Mutating an antibody Fv against a NifU-like protein

The starting design is an antibody Fv, with a heavy chain (HC) and a light chain (LC), modelled against a NifU-like protein from Actinomycetes.

Target: MTEPEKIEQFRRTLAQDGYHLAVAESPGSVVVTITADPESCNDCLAPKAVLRGMLAPALGVPPEDIELRYPGEAGEDTEGKNT

Starting design: VH: QVQLQESGPGLVKPSETLSLTCTVSGGSINRDIYLWGWIRQPPGKGLEWIGSIRHDGTTYYNPSLKSRVTISVDTSKNQFSLKMNSMTAADTAVYYCARQAFDLDEDGDDLLPSGADYWGQGTLVTVSS VL: QSALTQPPSVSGAPGQRVAISCTGSSANIGGGRLVHWYQQLPRTAPKLLIYGNSLRLSGVPDRFSGSQSGTSASLVITGLQPEDEADYFCQSWDSSLRAAVFGTGTKVTVL

Here is the predicted structure of the unmutated complex.
């Protein structure tokens, strides 16, 4: 079960920088998708390992159970057919 | 790509104040999800966290050094700085600036400076005795 | 007296496995604080390898793995390569010291 107050703090923090966090939960996994406003820097986020580690306590899951998708990754459809 | 570079004098006299600046390029210091830290390493020895600062000026200091340390930020120059008073020979070290992640404490009210994903190259500061 | 203790050195031949322990306490690793691992090549800045106990950064070979159990953490290097010769440090948060703390460091030598 996620920590609603903690994840909302992260959501607000990212939103101030123009990044929008969408969380989809299922048994045993969590998919976190980050989208960027048009003027936001797509490659200015922390490395995925770091952001997964920061999000894990707020989501209440082990970091390895988080699938993290960054802005701009949709442009590689050959790699991301399972989005 | 984010890069950090330390600048300042390499030699400081005992009892005087060290002043270092870290210039951030390839990214903005004005981001909520990072802290900006100072870490030092005496030659041939381990690492010691000095303190960190958030872009809004909020500081986090190692309590063992807090009485002598001031960290500041200038977002308009994309820089943050370290001042350390009353330097002694024991303060001779390579000084690194770094970008840090953070964790939340158990209550979620405070930030805990955490792993550093980008580091400057380091600058040796020697304190003559 | 260090909050996180590591062996001073470990060694192995190319292709072998080495493990580096990071022994902490209930004030840090045992209190649920994350452990990070850094590689420091000679005369260079530390480089983050593992964030949050087990998460490899991009570009870090999968022969590096991290784990945590109880009050300790471990970094394992399998298939040891000559370029792995470096100093390795763990890092966590210590609630008693109210500080980020680094391990005492381990020199890995490739024979």
């Amino acid at each position: 079960m996620t920590e609603p107050e903690k994840i909302e703090q992260f959501r607000r923090t990212l939103a101030q920088d123009g990044y929008h966090l969408a969380v989809a939960e299922s048994p045993g996994s969590v998919v976190v998708t980050i989208t960027a406003d048009p003027e936001s820097c797509n490659d200015c986020l922390a490395p995925k390992a770091v952001l997964r580690g920061m999000l894990a306590p707020a989501l209440g899951v082990p970091p390895e159970d988080i699938e993290l998708r960054y802005p701009g990754e949709a442009g590689e459809d050959t790699e991301g057919k399972n989005t | 790509q984010v890069q950090l570079q330390e600048s300042g004098p390499g030699l400081v006299k005992p009892s005087e104040t060290l002043s270092l600046t870290c210039t951030v390029s390839g990214g903005s210091i004005n981001r909520d999800i990072y802290l900006w830290g100072w870490i030092r390493q005496p030659p041939g020895k381990g690492l010691e966290w000095i303190g960190s600062i958030r872009h809004d000026g909020t500081t986090y200091y190692n309590p063992s050094l807090k009485s002598r340390v001031t960290i500041s930020v200038d977002t308009s120059k994309n820089q943050f700085s370290l001042k350390m008073n009353s330097m002694t020979a024991a303060d001779t070290a390579v000084y690194y600036c770094a970008r840090q992640a953070f964790d939340l404490d158990e209550d979620g009210d405070d930030l805990l400076p955490s792993g550093a994903d980008y580091w400057g190259q380091g600058t040796l500061v020697t304190v003559s005795s | 007296q260090s909050a996180l203790t590591q062996p001073p050195s470990v060694s192995g031949a190319p292709g072998q496995r080495v493990a580096i322990s990071c022994t902490g306490s209930s004030a840090n690793i045992g209190g649920g604080r994350l452990v990070h691992w850094y590689q420091q090549l000679p005369r260079t800045a530390p480089k983050l390898l593992i964030y949050g106990n087990s998460l490899r950064l991009s570009g870090v070979p999968d022969r590096f793995s991290g784990s945590q159990s109880g009050t300790s953490a471990s970094l394992v290097i399998t298939g040891l390569q000559p370029e792995d010769e470096a100093d390795y440090f763990c890092q966590s948060w210590d609630s008693s010291l109210r500080a980020a703390v680094f391990g005492t460091g381990t020199k890995v030598t490739v024979l």

Numbering is sequential along each chain, not by an antibody scheme. CDR-H1 lies against target Thr13, Leu14, Asp17 and the Cys44–Ala46 loop, while CDR-H3 reaches target Lys6, Phe10, Pro47 and Met54. CDR-L2 and a neighboring framework residue cover the target helix around Ala49. All structures and changes in binding here are computed, not measured. Each trial mutates the best design so far, the parent sequence.

Trial 1. The HC Asp32→Gly variant is predicted to bind about as well as the parent sequence, which stays. The aspartate touches target Thr13 and hydrogen-bonds through its backbone to target Asp17, but also puts two negative charges close together. Glycine only grazes both residues, so relief from repulsion may offset lost contact.

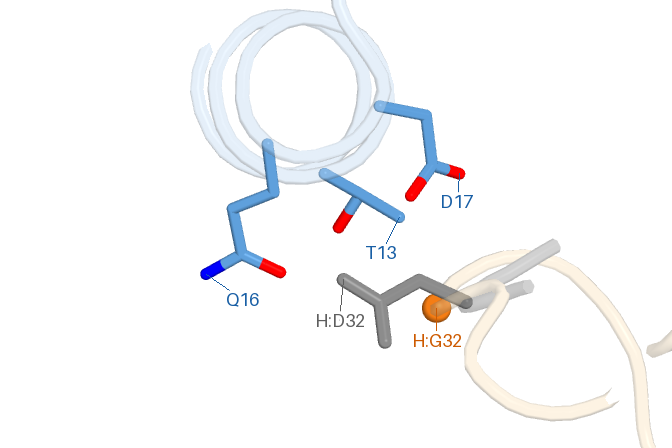
HC Asp32→Gly beside target Thr13, Gln16 and Asp17, with the old side chain gray, the new orange and the target blue. Only one of the repeated predictions is pictured each time, with dashes for its possible hydrogen bonds; the text goes by what most predictions agree on, which may be fewer bonds.

Trial 2. Relative to the parent sequence, HC Asp32→Arg/LC Tyr51→Trp is predicted to disfavor complex formation. Arginine might seem a natural partner for target Asp17, but the variant cannot be placed reliably. The larger tryptophan may crowd target Ala49, Val50 and Gly53, where the tyrosine rests, though either mutation could be responsible.

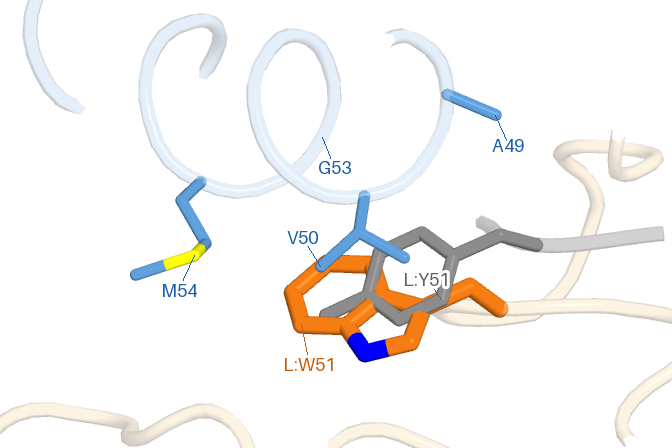
LC Tyr51→Trp with target Ala49, Val50, Gly53 and Met54.

Trial 3. HC Leu104→Ala/LC Tyr51→Asn/LC Ser54→His is expected to reduce affinity. Its pose is uncertain, so only the old contacts guide us. The mutations shrink the leucine against target Lys6, remove the ring against target Val50, and enlarge a serine bordering target Glu64. Lost nonpolar surface is a plausible cost.

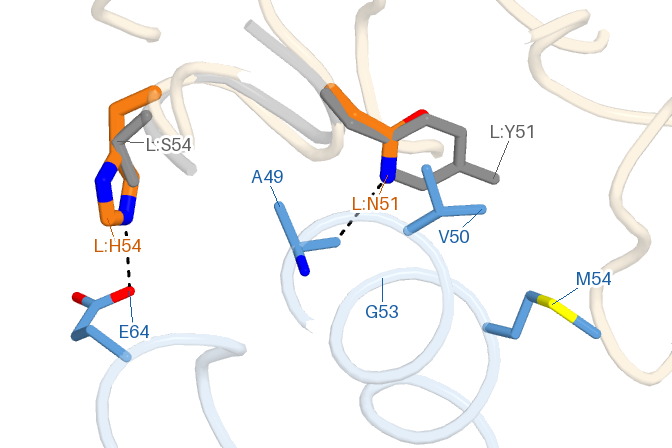
LC Tyr51→Asn/LC Ser54→His with target Ala49, Val50, Gly53, Met54 and Glu64.

Trial 4. The HC Tyr34→Pro/HC Ala101→Asp/LC Arg56→Met variant is predicted to bind far less avidly than the parent sequence. No dependable pose emerges. Proline removes the ring beside target Ala46, and aspartate brings charge to a nonpolar contact with target Met54; either could be costly. LC Arg56 has little contact to lose.

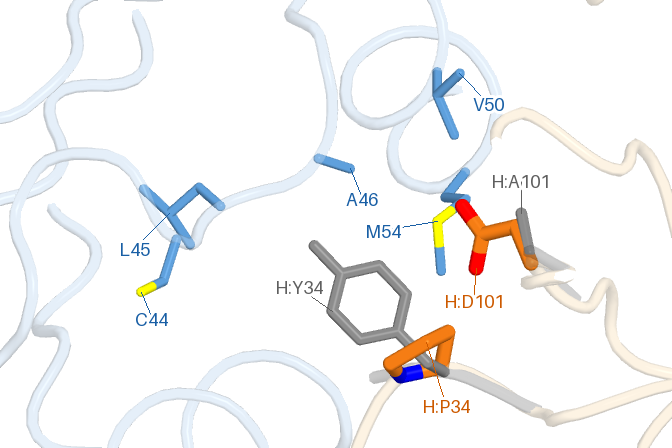
HC Tyr34→Pro/HC Ala101→Asp, overlaid on the parent's pose, near target Cys44, Ala46 and Met54.

Trial 5. In the model, HC Tyr34→Phe strongly favors complex formation, and it becomes the parent sequence. Deleting the hydroxyl removes hydrogen bonds to the backbone of target Cys44 and Ala46, but the ring stays against Ala46. HC Leu104 gains target Gln9 and Phe10, while HC Asp32 leaves target Thr13. Perhaps those bonds did not repay burying a polar group, or held the binder slightly out of place.

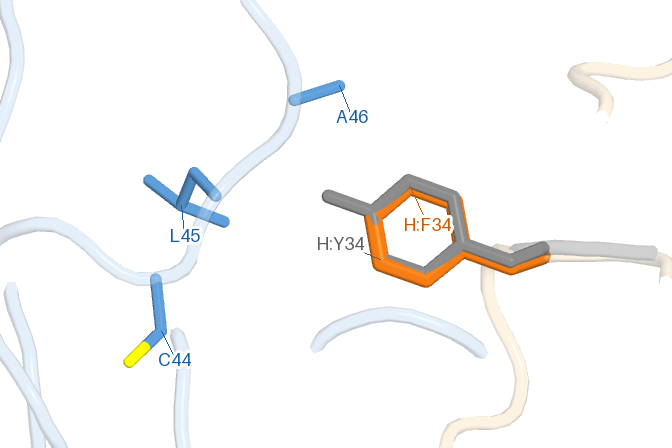
HC Tyr34→Phe with target Cys44, Leu45 and Ala46.

Trial 6. HC Asp107→Glu/LC Arg56→Tyr is predicted to lower affinity. HC position 107 keeps its backbone hydrogen bond to target Met1, and LC position 56 still only skims target Ala49. Neighboring LC Leu57 loses its contact with Ala49, which may account for the decline.

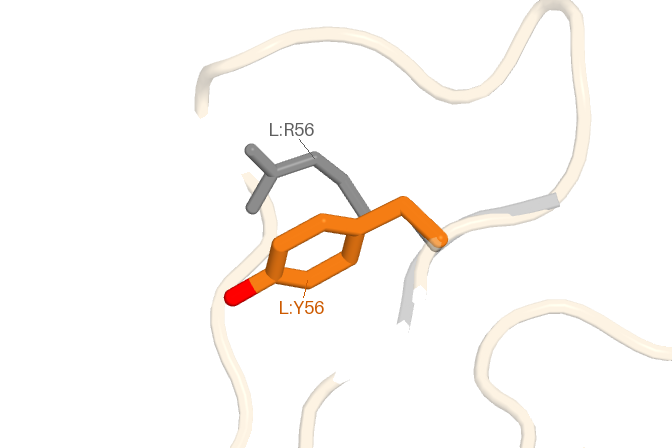
LC Arg56→Tyr, with no target residue close enough to draw.

Trial 7. The HC Phe102→Pro/LC Leu34→Phe/LC Leu57→Arg variant is expected to bind much less tightly than the parent sequence. Its placement is unresolved. It gives up an aromatic ring against target Phe10 and Met54, puts charge beside target Pro47 and Ala49, and adds bulk near target Gly53. These effects cannot be separated.

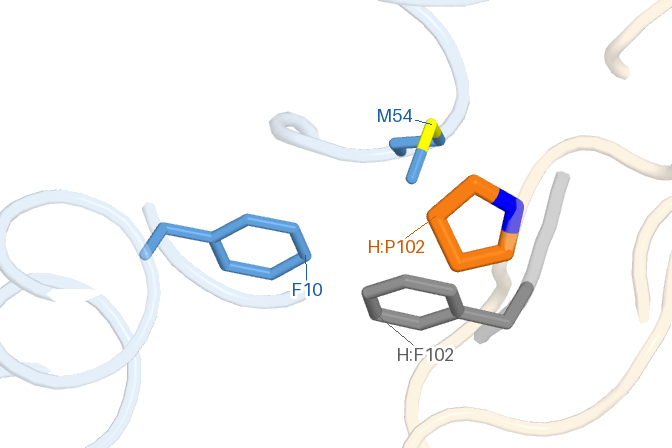
HC Phe102→Pro, overlaid on the parent's pose, with target Phe10 and Met54.

Trial 8. HC Ile33→Asn/LC Gly52→Asn is computed to strongly disfavor the complex. The isoleucine hydrogen-bonds through its backbone to target Asp17 and lies near target Phe10 and Leu14, nonpolar surroundings that probably suit an amide poorly. The glycine, just reaching target Pro63, may lack room for a side chain. Without a trustworthy pose, both ideas remain tentative.

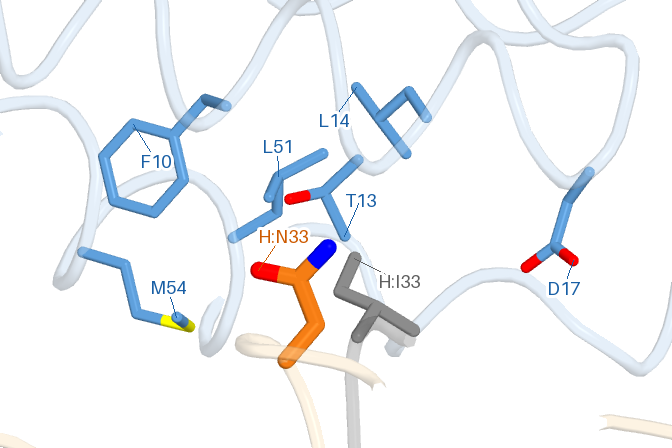
HC Ile33→Asn among target Phe10, Thr13, Leu14, Asp17 and Met54.

Trial 9. HC Asp107→Tyr/LC Gly52→Phe brings a large predicted loss of affinity. The model finds no convincing arrangement. The aspartate's bond to target Met1 uses backbone atoms, which tyrosine also has, so suspicion falls again on replacing the glycine near target Pro63, although that mutation is not isolated.

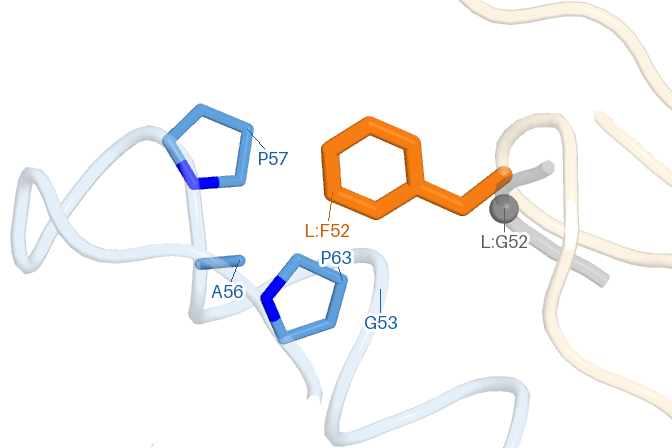
LC Gly52→Phe with target Gly53, Ala56, Pro57 and Pro63.

Trial 10. The HC Leu104→Val variant is predicted to bind less avidly than the parent sequence. Leucine nestles against target Lys6, Gln9 and Phe10, whereas valine makes no lasting contact. Both are hydrophobic, so leucine's reach and shape seem to matter.

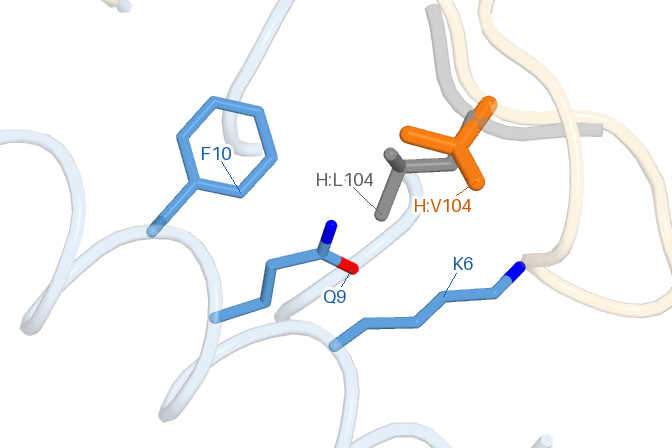
HC Leu104→Val with target Lys6, Gln9 and Phe10.

Trial 11. Relative to the parent sequence, LC Leu55→Tyr is predicted to disfavor complex formation sharply. Tyrosine keeps the leucine's contacts with target Ala49, Arg52 and Pro63, and adds hydrogen bonds to target Glu64 and the Pro63 backbone. The contacts do not explain the loss; extra hydrogen bonds are no guarantee of improvement.

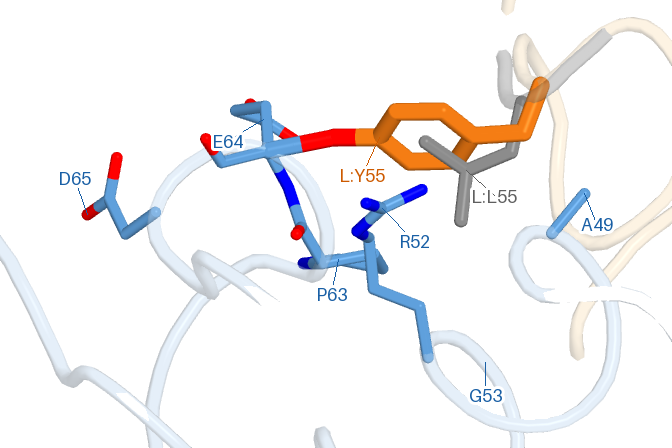
LC Leu55→Tyr with target Ala49, Arg52, Pro63 and Glu64.

Trial 12. HC Gly108→Ala/LC Tyr51→Gln is expected to reduce affinity greatly. The glycine only brushes target Met1, Lys6 and Gln9, whereas the tyrosine covers target Ala49, Val50 and Gly53. The new pose is unclear, but a flexible amide is probably a poor substitute for that flat ring.

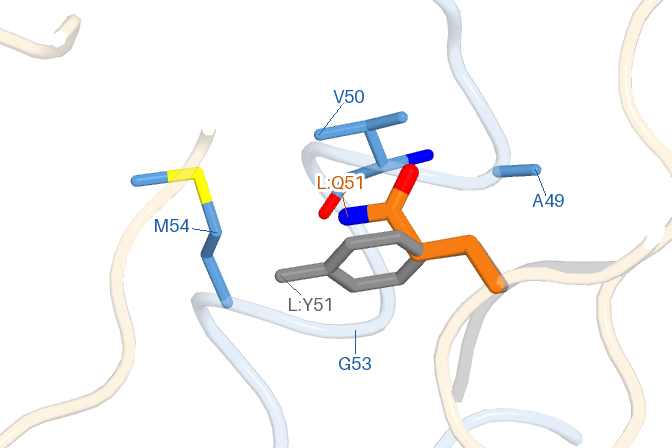
LC Tyr51→Gln, overlaid on the parent's pose, with target Ala49, Val50, Gly53 and Met54.

Trial 13. The HC Arg31→Leu/HC Phe102→Tyr variant is predicted to bind more avidly, and becomes the parent sequence. Leucine trades a salt bridge with target Asp17 and a hydrogen bond to the target Cys44 backbone for simple contact with both. Tyrosine retains target Phe10 and Met54, and HC Ile33 gains target Phe10, Thr13 and Met54. Closer nonpolar packing may outweigh the lost bonds, but neither mutation can be credited alone.

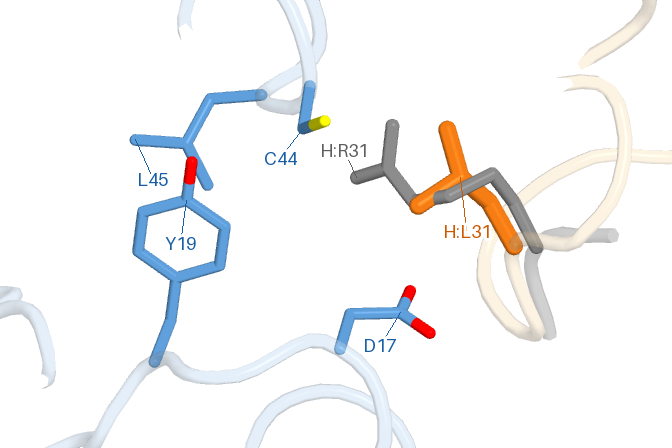
HC Arg31→Leu with target Asp17, Tyr19, Cys44 and Leu45.

Trial 14. HC Asp32→Gly/HC Gly108→Ile/LC Leu34→Gln is computed to favor complex formation, and is carried forward. Glycine removes the like charge beside target Asp17 while keeping the backbone hydrogen bond. Isoleucine settles against target Met1, and glutamine exchanges contact with target Gly53 and Pro63 for a hydrogen bond to the Gly53 backbone. HC Leu31 loses target Cys44. HC Asp32→Gly alone was neutral in an earlier parent, so the gain may come from its companions or the new context.

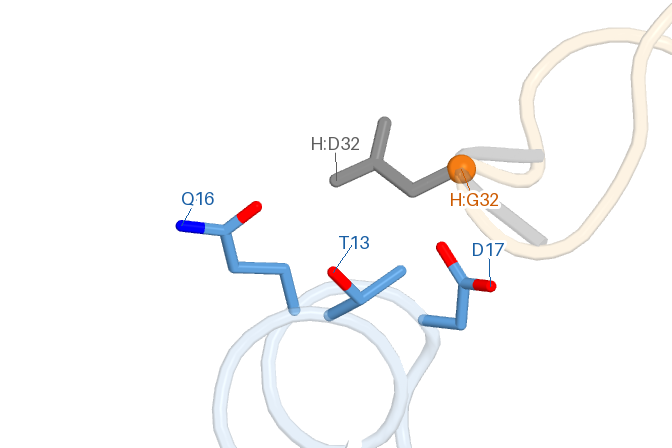
HC Asp32→Gly with target Thr13, Gln16 and Asp17.

Trial 15. HC Tyr102→Phe/HC Leu104→Ile/LC Gly52→Leu is predicted to cost a great deal of affinity. The variant has no reliable pose. Phenylalanine served against target Met54 in earlier parents, so likelier causes are reshaping the leucine that spans target Met1 to Phe10, or crowding the space near target Pro63.

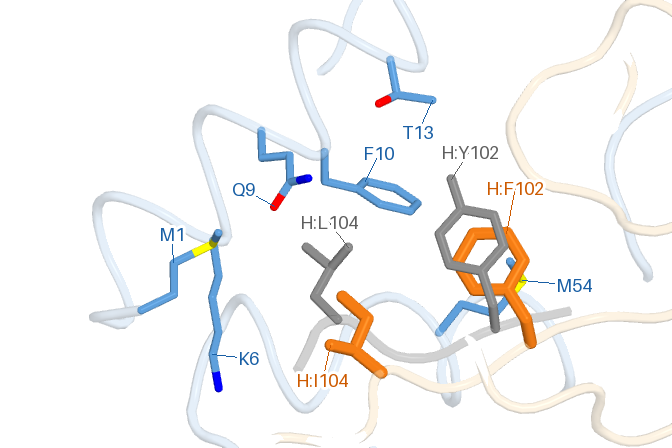
HC Tyr102→Phe/HC Leu104→Ile with target Met1, Lys6, Gln9, Phe10 and Met54.

The best design comes from trial 14 and carries HC Arg31→Leu/Asp32→Gly/Tyr34→Phe/Phe102→Tyr/Gly108→Ile and LC Leu34→Gln. Its interface is confidently modelled, and it is predicted to bind far better than the start.

Final design: VH: QVQLQESGPGLVKPSETLSLTCTVSGGSINLGIFLWGWIRQPPGKGLEWIGSIRHDGTTYYNPSLKSRVTISVDTSKNQFSLKMNSMTAADTAVYYCARQAYDLDEDIDDLLPSGADYWGQGTLVTVSS VL: QSALTQPPSVSGAPGQRVAISCTGSSANIGGGRQVHWYQQLPRTAPKLLIYGNSLRLSGVPDRFSGSQSGTSASLVITGLQPEDEADYFCQSWDSSLRAAVFGTGTKVTVL

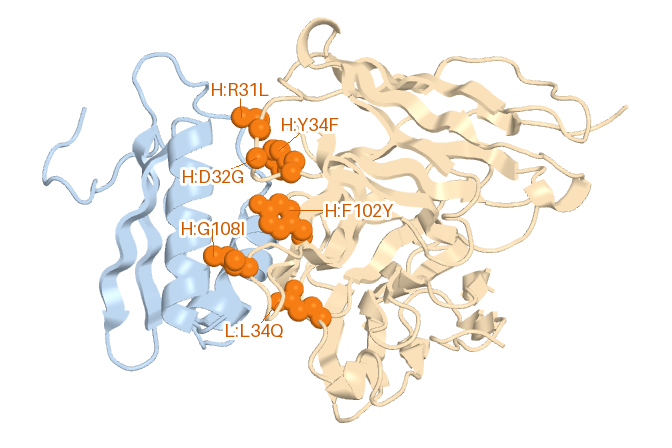
The final complex, with the target pale blue, the binder pale orange and the mutated side chains as orange spheres.

For this target, the predictions favor well-fitted nonpolar side chains. HC Ile33, Ala101 and an aromatic ring at HC 102 cover the patch formed by target Phe10, Leu14 and Met54. The clearest preferences are phenylalanine over tyrosine at HC 34, against target Ala46; leucine over valine at HC 104, along the first target helix; and leucine over tyrosine at LC 55, beside target Pro63. Target Asp17 appears well served by backbone hydrogen bonds, without a charged partner.

On weaker evidence from combined mutations, the predictions also favor keeping LC Tyr51 against the target's Ala49–Gly53 stretch, LC Leu57 by target Pro47, and glycine at LC 52. They argue against putting charge or proline into the nonpolar contacts, and against choosing a side chain for its hydrogen bonds alone.